The target was a peptidyl-prolyl cis-trans isomerase from Adhaeribacter: MLPLKNNLFKVLFSLFLLFGFASCQEEYVDPFDPVKQAADDDALIQEYIARDATIKDYTKTASGLYYIKRQAGTDPQIQSGNTVKAHYIGRFLNGQKFDSSYDKNSPMLVTVDKTGVIKGWTEGLKMMQKGEKATLYIPSALAYGRIGSSNIPPNTVLVFDLEILSVTQ

The starting binder was a nanobody (VHH): QVQLVETGGGLVQAGGSLRLSCATSGFDVEYNNMGWYRQAPGKERELVASITIGGSTNYADSVKGRFTISRDNAKNTISLEMNSLKPDDTAVYYCNIIPGYIAHLNNWGQGTQVTVSS

Here is the predicted structure of the unmutated complex.
Amino acid sequence: MLPLKNNLFKVLFSLFLLFGFASCQEEYVDPFDPVKQAADDDALIQEYIARDATIKDYTKTASGLYYIKRQAGTDPQIQSGNTVKAHYIGRFLNGQKFDSSYDKNSPMLVTVDKTGVIKGWTEGLKMMQKGEKATLYIPSALAYGRIGSSNIPPNTVLVFDLEILSVTQ
Amino acid sequence: QVQLVETGGGLVQAGGSLRLSCATSGFDVEYNNMGWYRQAPGKERELVASITIGGSTNYADSVKGRFTISRDNAKNTISLEMNSLKPDDTAVYYCNIIPGYIAHLNNWGQGTQVTVSS
């Protein structure tokens, strides 16, 4: 058994203190890397989708949005300028609900590209039809990003279940 | 690209007036509840005026009767007319969407400084 407490332990401990001390004297530099964050979010989404036996097929868009059709809709296809009435449930990846229009008995009204909603909603709605149900896995860059919001931490992937009740021009 | 650009701030003597403007892009002010917020040094950002999609307005008690929020849908702008300014109104002023549901945006502009000298 090597006497780690003598020479090797002291050397490793001293190097740790020197690095820690130098770091305390430097100006703070935000280490945020948007490319790495997007890759980390995508890896998490793929891990959670792979665990979900109810997901048989999905679309990943160029932006990194994941779209899972749950129930087919009919015409019309949602387009820019359409007013959409939708129910939603918002969840974290761990399944914890953070908001739901069902709990409020009040569907959300969104006029696509005019109502200020997160990018993942705008893109996701344009993939949907009247009467459709879908699940969106939204990487943080298409949600609240590094800032977060009220109950949403920074750099957080969101999951939304959407039900399209109506589409009007 | 979602942007909010606040302008019209400046230095003014107590009792004076200013008109703030907020140019927006990436959403339409007509389709959102909108508000003016302010943040004084060392304080949290607070909502001081709001206008709903339907045009109803509301004001913080500290600014009632002195501030007026308005919306110009054609220009995609929100304005704040500030009269009878007091030193306590000194702050950075911001416009933004007032979120009703979690899916609403939370982007902030740089704000415009209002300084009221005694």

Residues are numbered sequentially along each chain, not by an antibody scheme. All structures and binding effects described here were computed rather than measured.

The site combined an aromatic pocket, lined by target Y88, W121, Y144 and F160 with D99 and M108 alongside, and a loop running from target D113 to I118. The binder's CDR3 reached into the pocket through Y101, I102 and A103, while its I97 and L105 lay against the loop. From CDR1, F27, D28, Y31 and N32 met the same loop around target K114 to G116. Each trial mutated the parent sequence, meaning the best binder up to that point.

## Trial 1: G100K/L105I

G100K/L105I was predicted to improve binding. In CDR3, I105 kept the leucine's packing on target G116 and V117 and added a backbone hydrogen bond with G116, perhaps because a β-branched residue favors an extended chain. K100 only grazed target K104 and S106, but neighboring binder Y101 gained a hydrogen bond to the backbone of target P107. The two effects could not be separated, and both mutations entered the parent sequence.

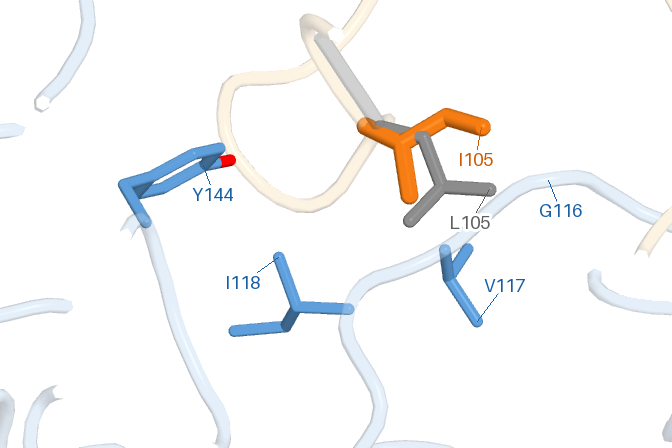
L105I beside target G116, V117 and I118, with the old side chain in gray, the new one in orange and target residues in blue. Dashes in these pictures mark polar contacts in a single prediction; the description keeps to bonds found in a majority of the models.

## Trial 2: D28T/I102V

With D28T/I102V, predicted binding was unchanged. T28 gave up the aspartate's salt bridge to target K114 but retained the packing and backbone hydrogen bond there. V102 no longer reached target F160, though its backbone still bonded to target D99 and Y144. Unless the effects canceled, neither lost contact mattered much. The parent sequence stayed as it was.

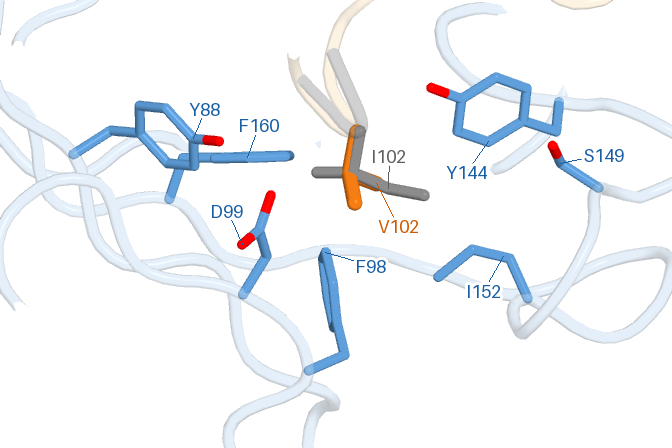
I102V among target F98, D99, Y144, I152 and F160.

## Trial 3: A103P

Predicted affinity increased with A103P. The alanine had touched target M108 and W121 and made a backbone hydrogen bond with target I118. Proline preserved these and also reached target Y88 and F160, while binder I102 lost its contact with F160. The ring probably filled the aromatic pocket better and stiffened the CDR3 tip. P103 was carried forward.

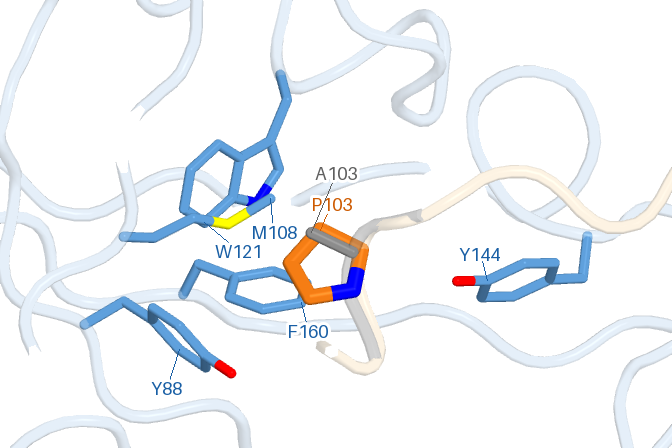
A103P with target Y88, M108, W121 and F160.

## Trial 4: P103S

P103S reduced predicted binding. Serine held the backbone bond to target I118 but lost the packing on target Y88 and F160. Binder I102 regained F160, and binder Y101 and N106 picked up peripheral contacts, without making up the difference. A small polar side chain seemed poorly suited to this greasy pocket, and proline stayed.

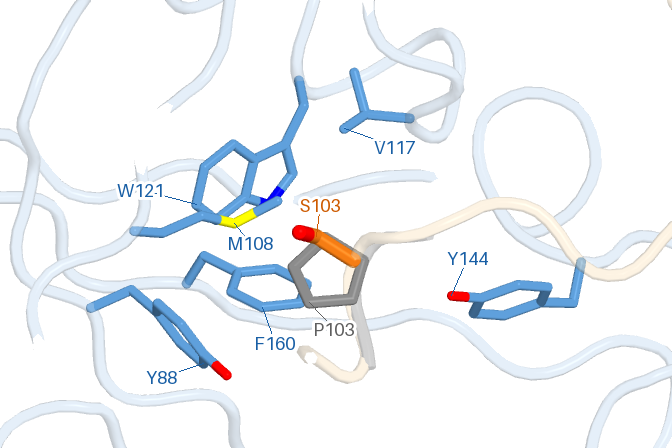
P103S facing target Y88, M108, W121 and F160.

## Trial 5: D28P/P103I

For D28P/P103I, predicted affinity decreased sharply. P28, which has no amide hydrogen, lost the backbone bond with target K114, and binder F27 came away from target G116. I103 remained in the pocket but exchanged target Y88 for V117. Either a loosened CDR1 or an awkward fit of the branched side chain could have contributed. Neither mutation was kept.

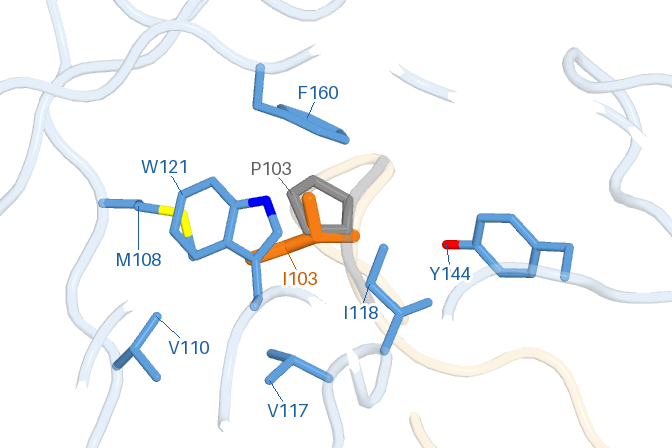
P103I with target M108, V117, W121 and F160.

## Trial 6: I102V

I102V, now alone and next to P103, left predicted binding essentially unchanged. Valine lost contact with target N151 but still packed on target F98, D99, Y144 and I152, with the same backbone hydrogen bonds. The isoleucine's extra carbon apparently added little. The parent sequence was retained.

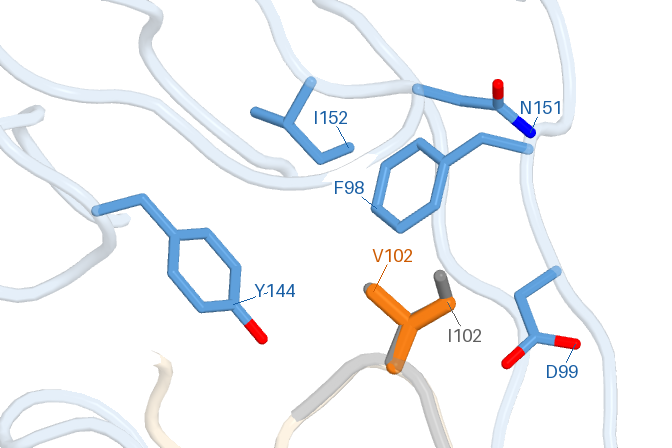
I102V near target F98, D99, Y144, N151 and I152.

## Trial 7: Y101F

Y101F made no appreciable difference to predicted affinity. Removing the hydroxyl cost the hydrogen bonds to target S106 and the P107 backbone, while the ring stayed on target Y88 and M108 and also touched target K104. This suggested that ring packing counted for more than the polar contacts. Tyrosine remained in the parent sequence.

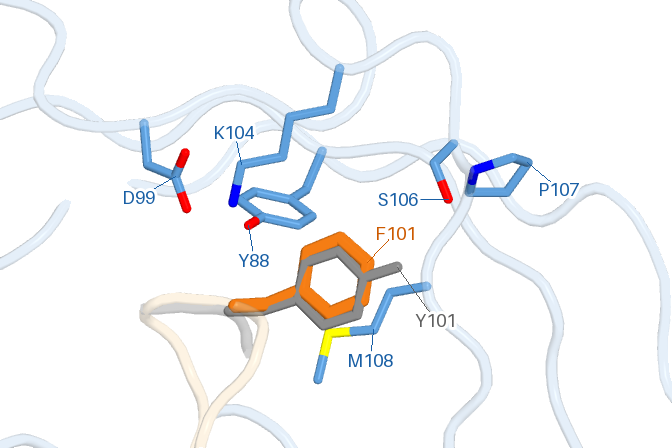
Y101F alongside target Y88, K104, S106, P107 and M108.

## Trial 8: Y101F/P103K

Y101F/P103K was predicted to impair binding. The pose shifted, and K103 left the pocket to lie on target T115. Binder I102 took over the backbone bond with target I118, and F101 moved onto target F98, D99 and F160, as though CDR3 had slipped by one residue. Since Y101F alone had been neutral, the likely cause was the cost of burying a charge among aromatic rings. The pair was dropped.

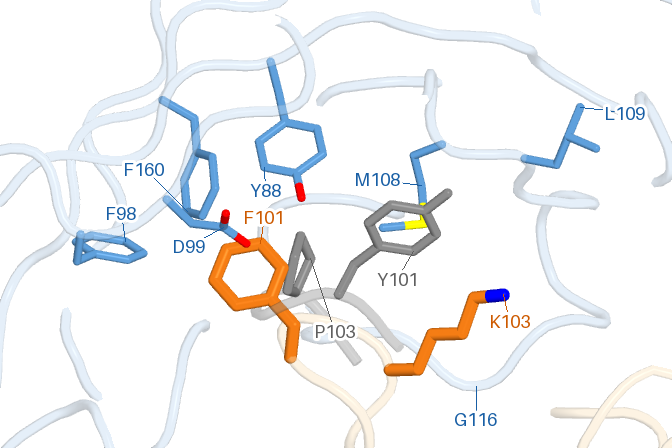
Y101F/P103K with target Y88, F98, D99, M108 and F160.

## Trial 9: I97E/I102L

Predicted binding was greatly reduced by I97E/I102L. The isoleucine at 97 had rested on target G116, which glutamate scarcely reached. L102 kept its backbone bonds but lost packing on target Y144 and N151. Replacing a nonpolar contact with a carboxylate was a plausible penalty, although the leucine's different shape may also have mattered. Both mutations were discarded.

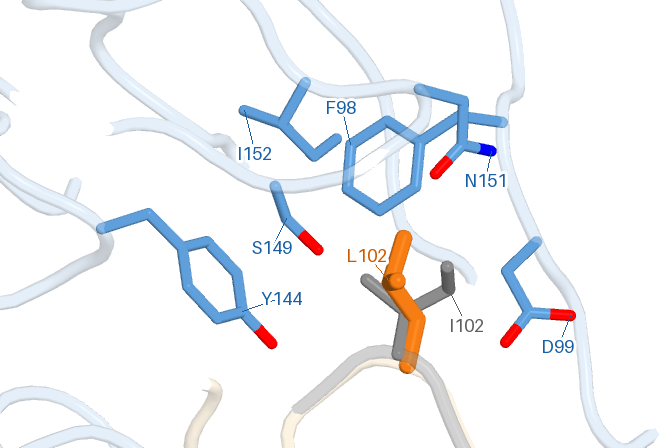
I102L beside target F98, D99, Y144, N151 and I152.

## Trial 10: F27Y/Y31S

F27Y/Y31S lowered predicted affinity. Y27 lay on target G116 much as phenylalanine had. S31 gained a backbone hydrogen bond to target T115 and still touched K114, but lost the tyrosine's contact with target T111. The missing ring was the more obvious explanation, though neither mutation was tried alone. The parent sequence stood.

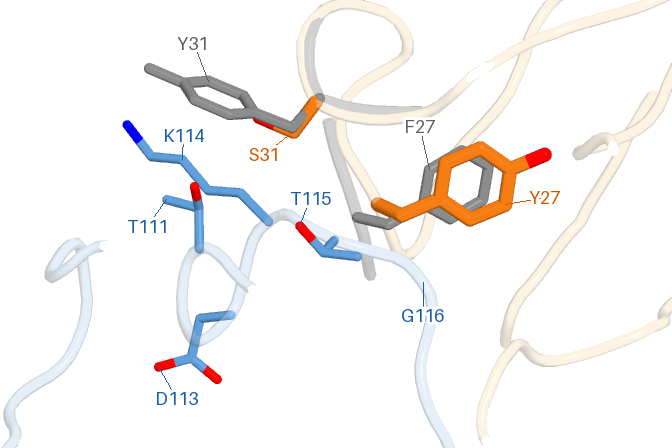
F27Y/Y31S along target T111, K114, T115 and G116.

## Trial 11: G26Y/I105R

G26Y/I105R was predicted to impair binding severely. The contacts did not explain this: position 26 had no stable contact before or after, and R105 reproduced the isoleucine's interactions with target G116 and V117. CDR1 may have needed the glycine's flexibility, or arginine may have been unwelcome near target K119. Neither was carried forward.

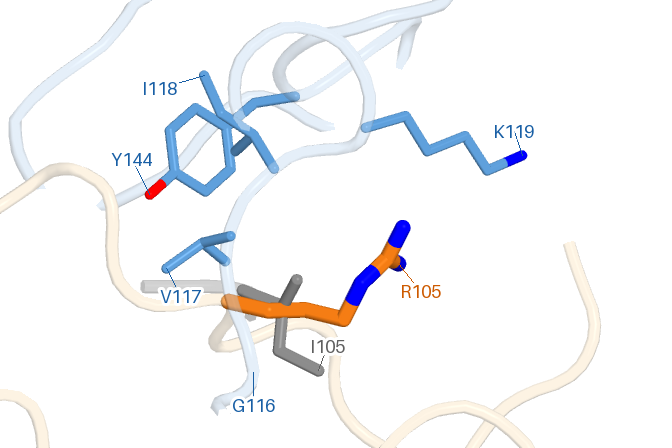
I105R next to target G116, V117, I118 and K119.

## Trial 12: N106Y

Predicted binding was about the same with N106Y. The asparagine had packed on target Y144, whereas tyrosine merely brushed target S149. This position at the edge of the site appeared to contribute little, and the parent sequence kept N106.

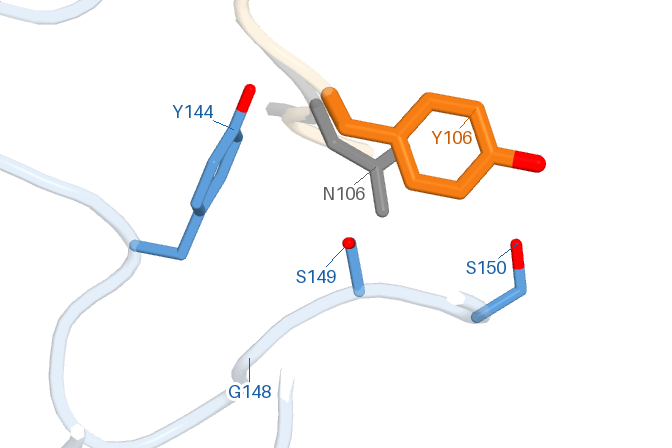
N106Y near target Y144, G148 and S149.

## Trial 13: N32Y/Y101F

With N32Y/Y101F, predicted affinity fell steeply. The complex could not be modeled reliably, so there were no new contacts to interpret. In the parent sequence, N32 had hydrogen-bonded to the backbone of target K114 and G116 and packed on T115. Y101F had been tolerated alone, which pointed to N32Y, probably because a bulky ring could not replace a small amide tucked against the loop. The pair was set aside.

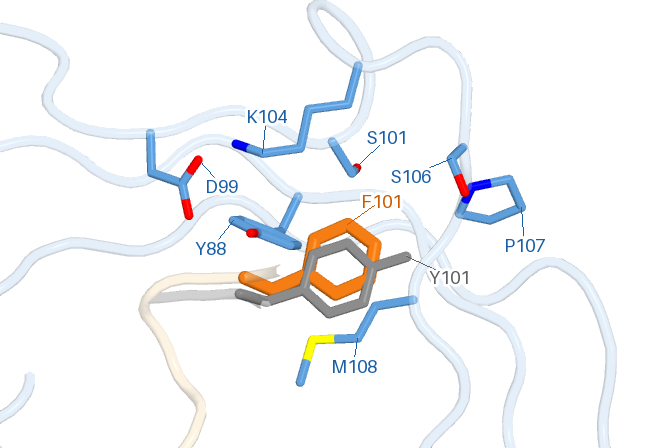
Y101F with target Y88, S106, P107 and M108.

## Trial 14: P103M

P103M had little effect on predicted binding. Methionine kept target Y88, M108 and W121 and the I118 backbone bond, trading F160 for V117. Binder I102 gained contact with target Y88, while binder Y101 lost its bond to target P107. A flexible nonpolar side chain could apparently fill the pocket about as well as proline, which was retained.

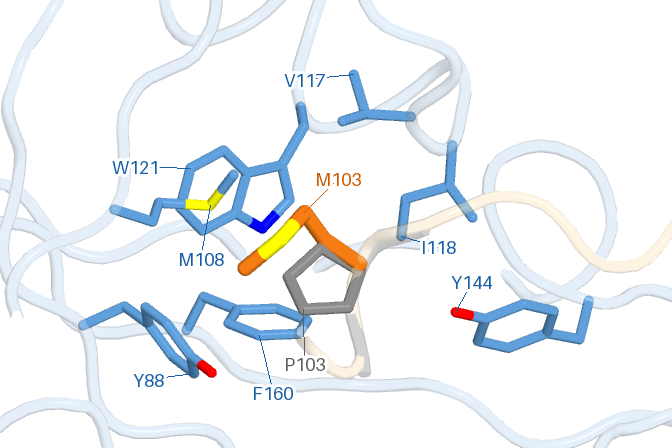
P103M among target Y88, M108, V117, W121 and F160.

## Trial 15: I102G

Predicted binding was improved by I102G. Glycine gave up all the isoleucine's packing, and its backbone now hydrogen-bonded to target Y88 and D99 instead of D99 and Y144. Binder P103 exchanged packing on target Y88 for I118, and binder H104 and N106 gained hydrogen bonds to the backbones of target G116 and G148, respectively. Removing the side chain may have let CDR3 settle in a way that trimming it to valine had not. G102 joined the parent sequence.

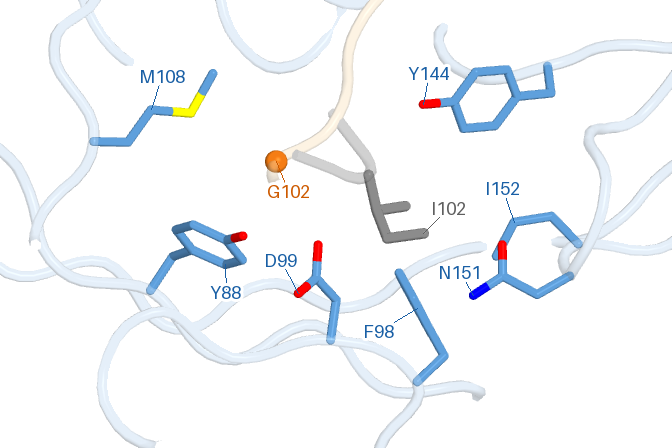
I102G with target Y88, F98, D99, Y144 and I152.

## Trial 16: D28P/I97L

Predicted affinity decreased with D28P/I97L. L97 still lay on target G116, but P28 again lost the backbone hydrogen bond with target K114. That bond had survived in the neutral trial with T28, making proline the stronger suspect, though it was never tested alone. Neither mutation was adopted.

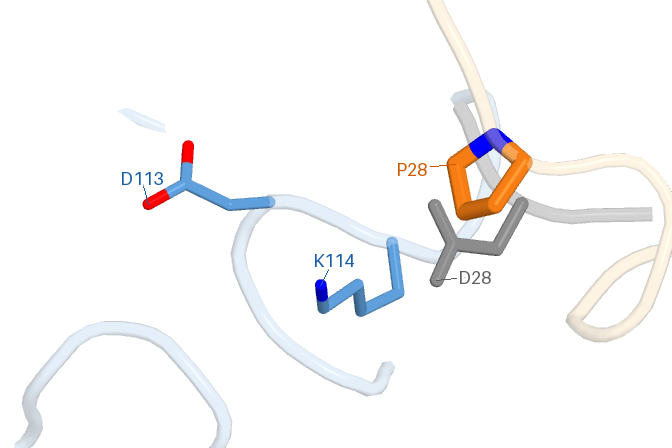
D28P beside target D113 and K114.

## The overall design

The best design came from trial 15. It carried G100K/I102G/A103P/L105I, had a confidently modeled interface, and was predicted to bind far better than the starting nanobody.

Its sequence was: QVQLVETGGGLVQAGGSLRLSCATSGFDVEYNNMGWYRQAPGKERELVASITIGGSTNYADSVKGRFTISRDNAKNTISLEMNSLKPDDTAVYYCNIIPKYGPHINNWGQGTQVTVSS

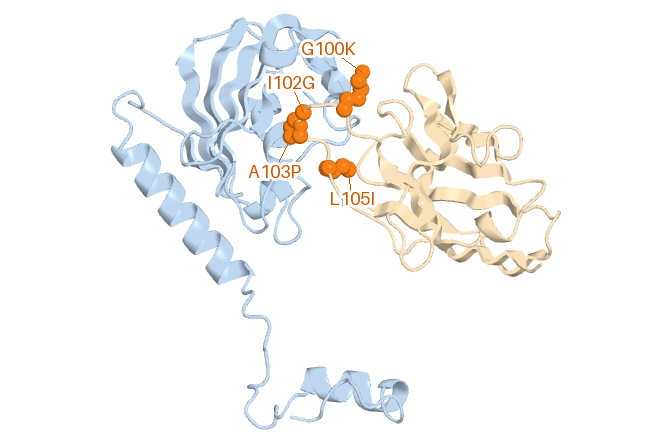
The whole final complex, with the target in pale blue, the binder in pale orange and the side chains that differ from the start as orange spheres.

## What this target wants from a binder

In the pocket, the predictions favored a nonpolar residue at binder position 103, packed on target M108 and W121 and backbone-bonded to I118. Proline and methionine served about equally, while alanine and serine did less well. Glycine was preferred at binder 102, where backbone hydrogen bonds seemed more useful than bulk. At binder 101, either tyrosine or phenylalanine could cover target Y88 and M108. Binder 106 appeared permissive.

Along the target's K114 to V117 loop, the favored design paired backbone hydrogen bonds with nonpolar cover. Binder N32 bonded to the loop's main chain, as did the backbones of binder 28 and 105, while binder F27, Y31, I97 and I105 packed against it. K100 arrived together with I105, so its own value remained unknown.

The predictions argued most clearly against serine or lysine at binder 103 and tyrosine at 32. Proline at 28, serine at 31, glutamate at 97, isoleucine at 103, and the G26Y/I105R combination also warranted caution, although each was seen only in a double mutant.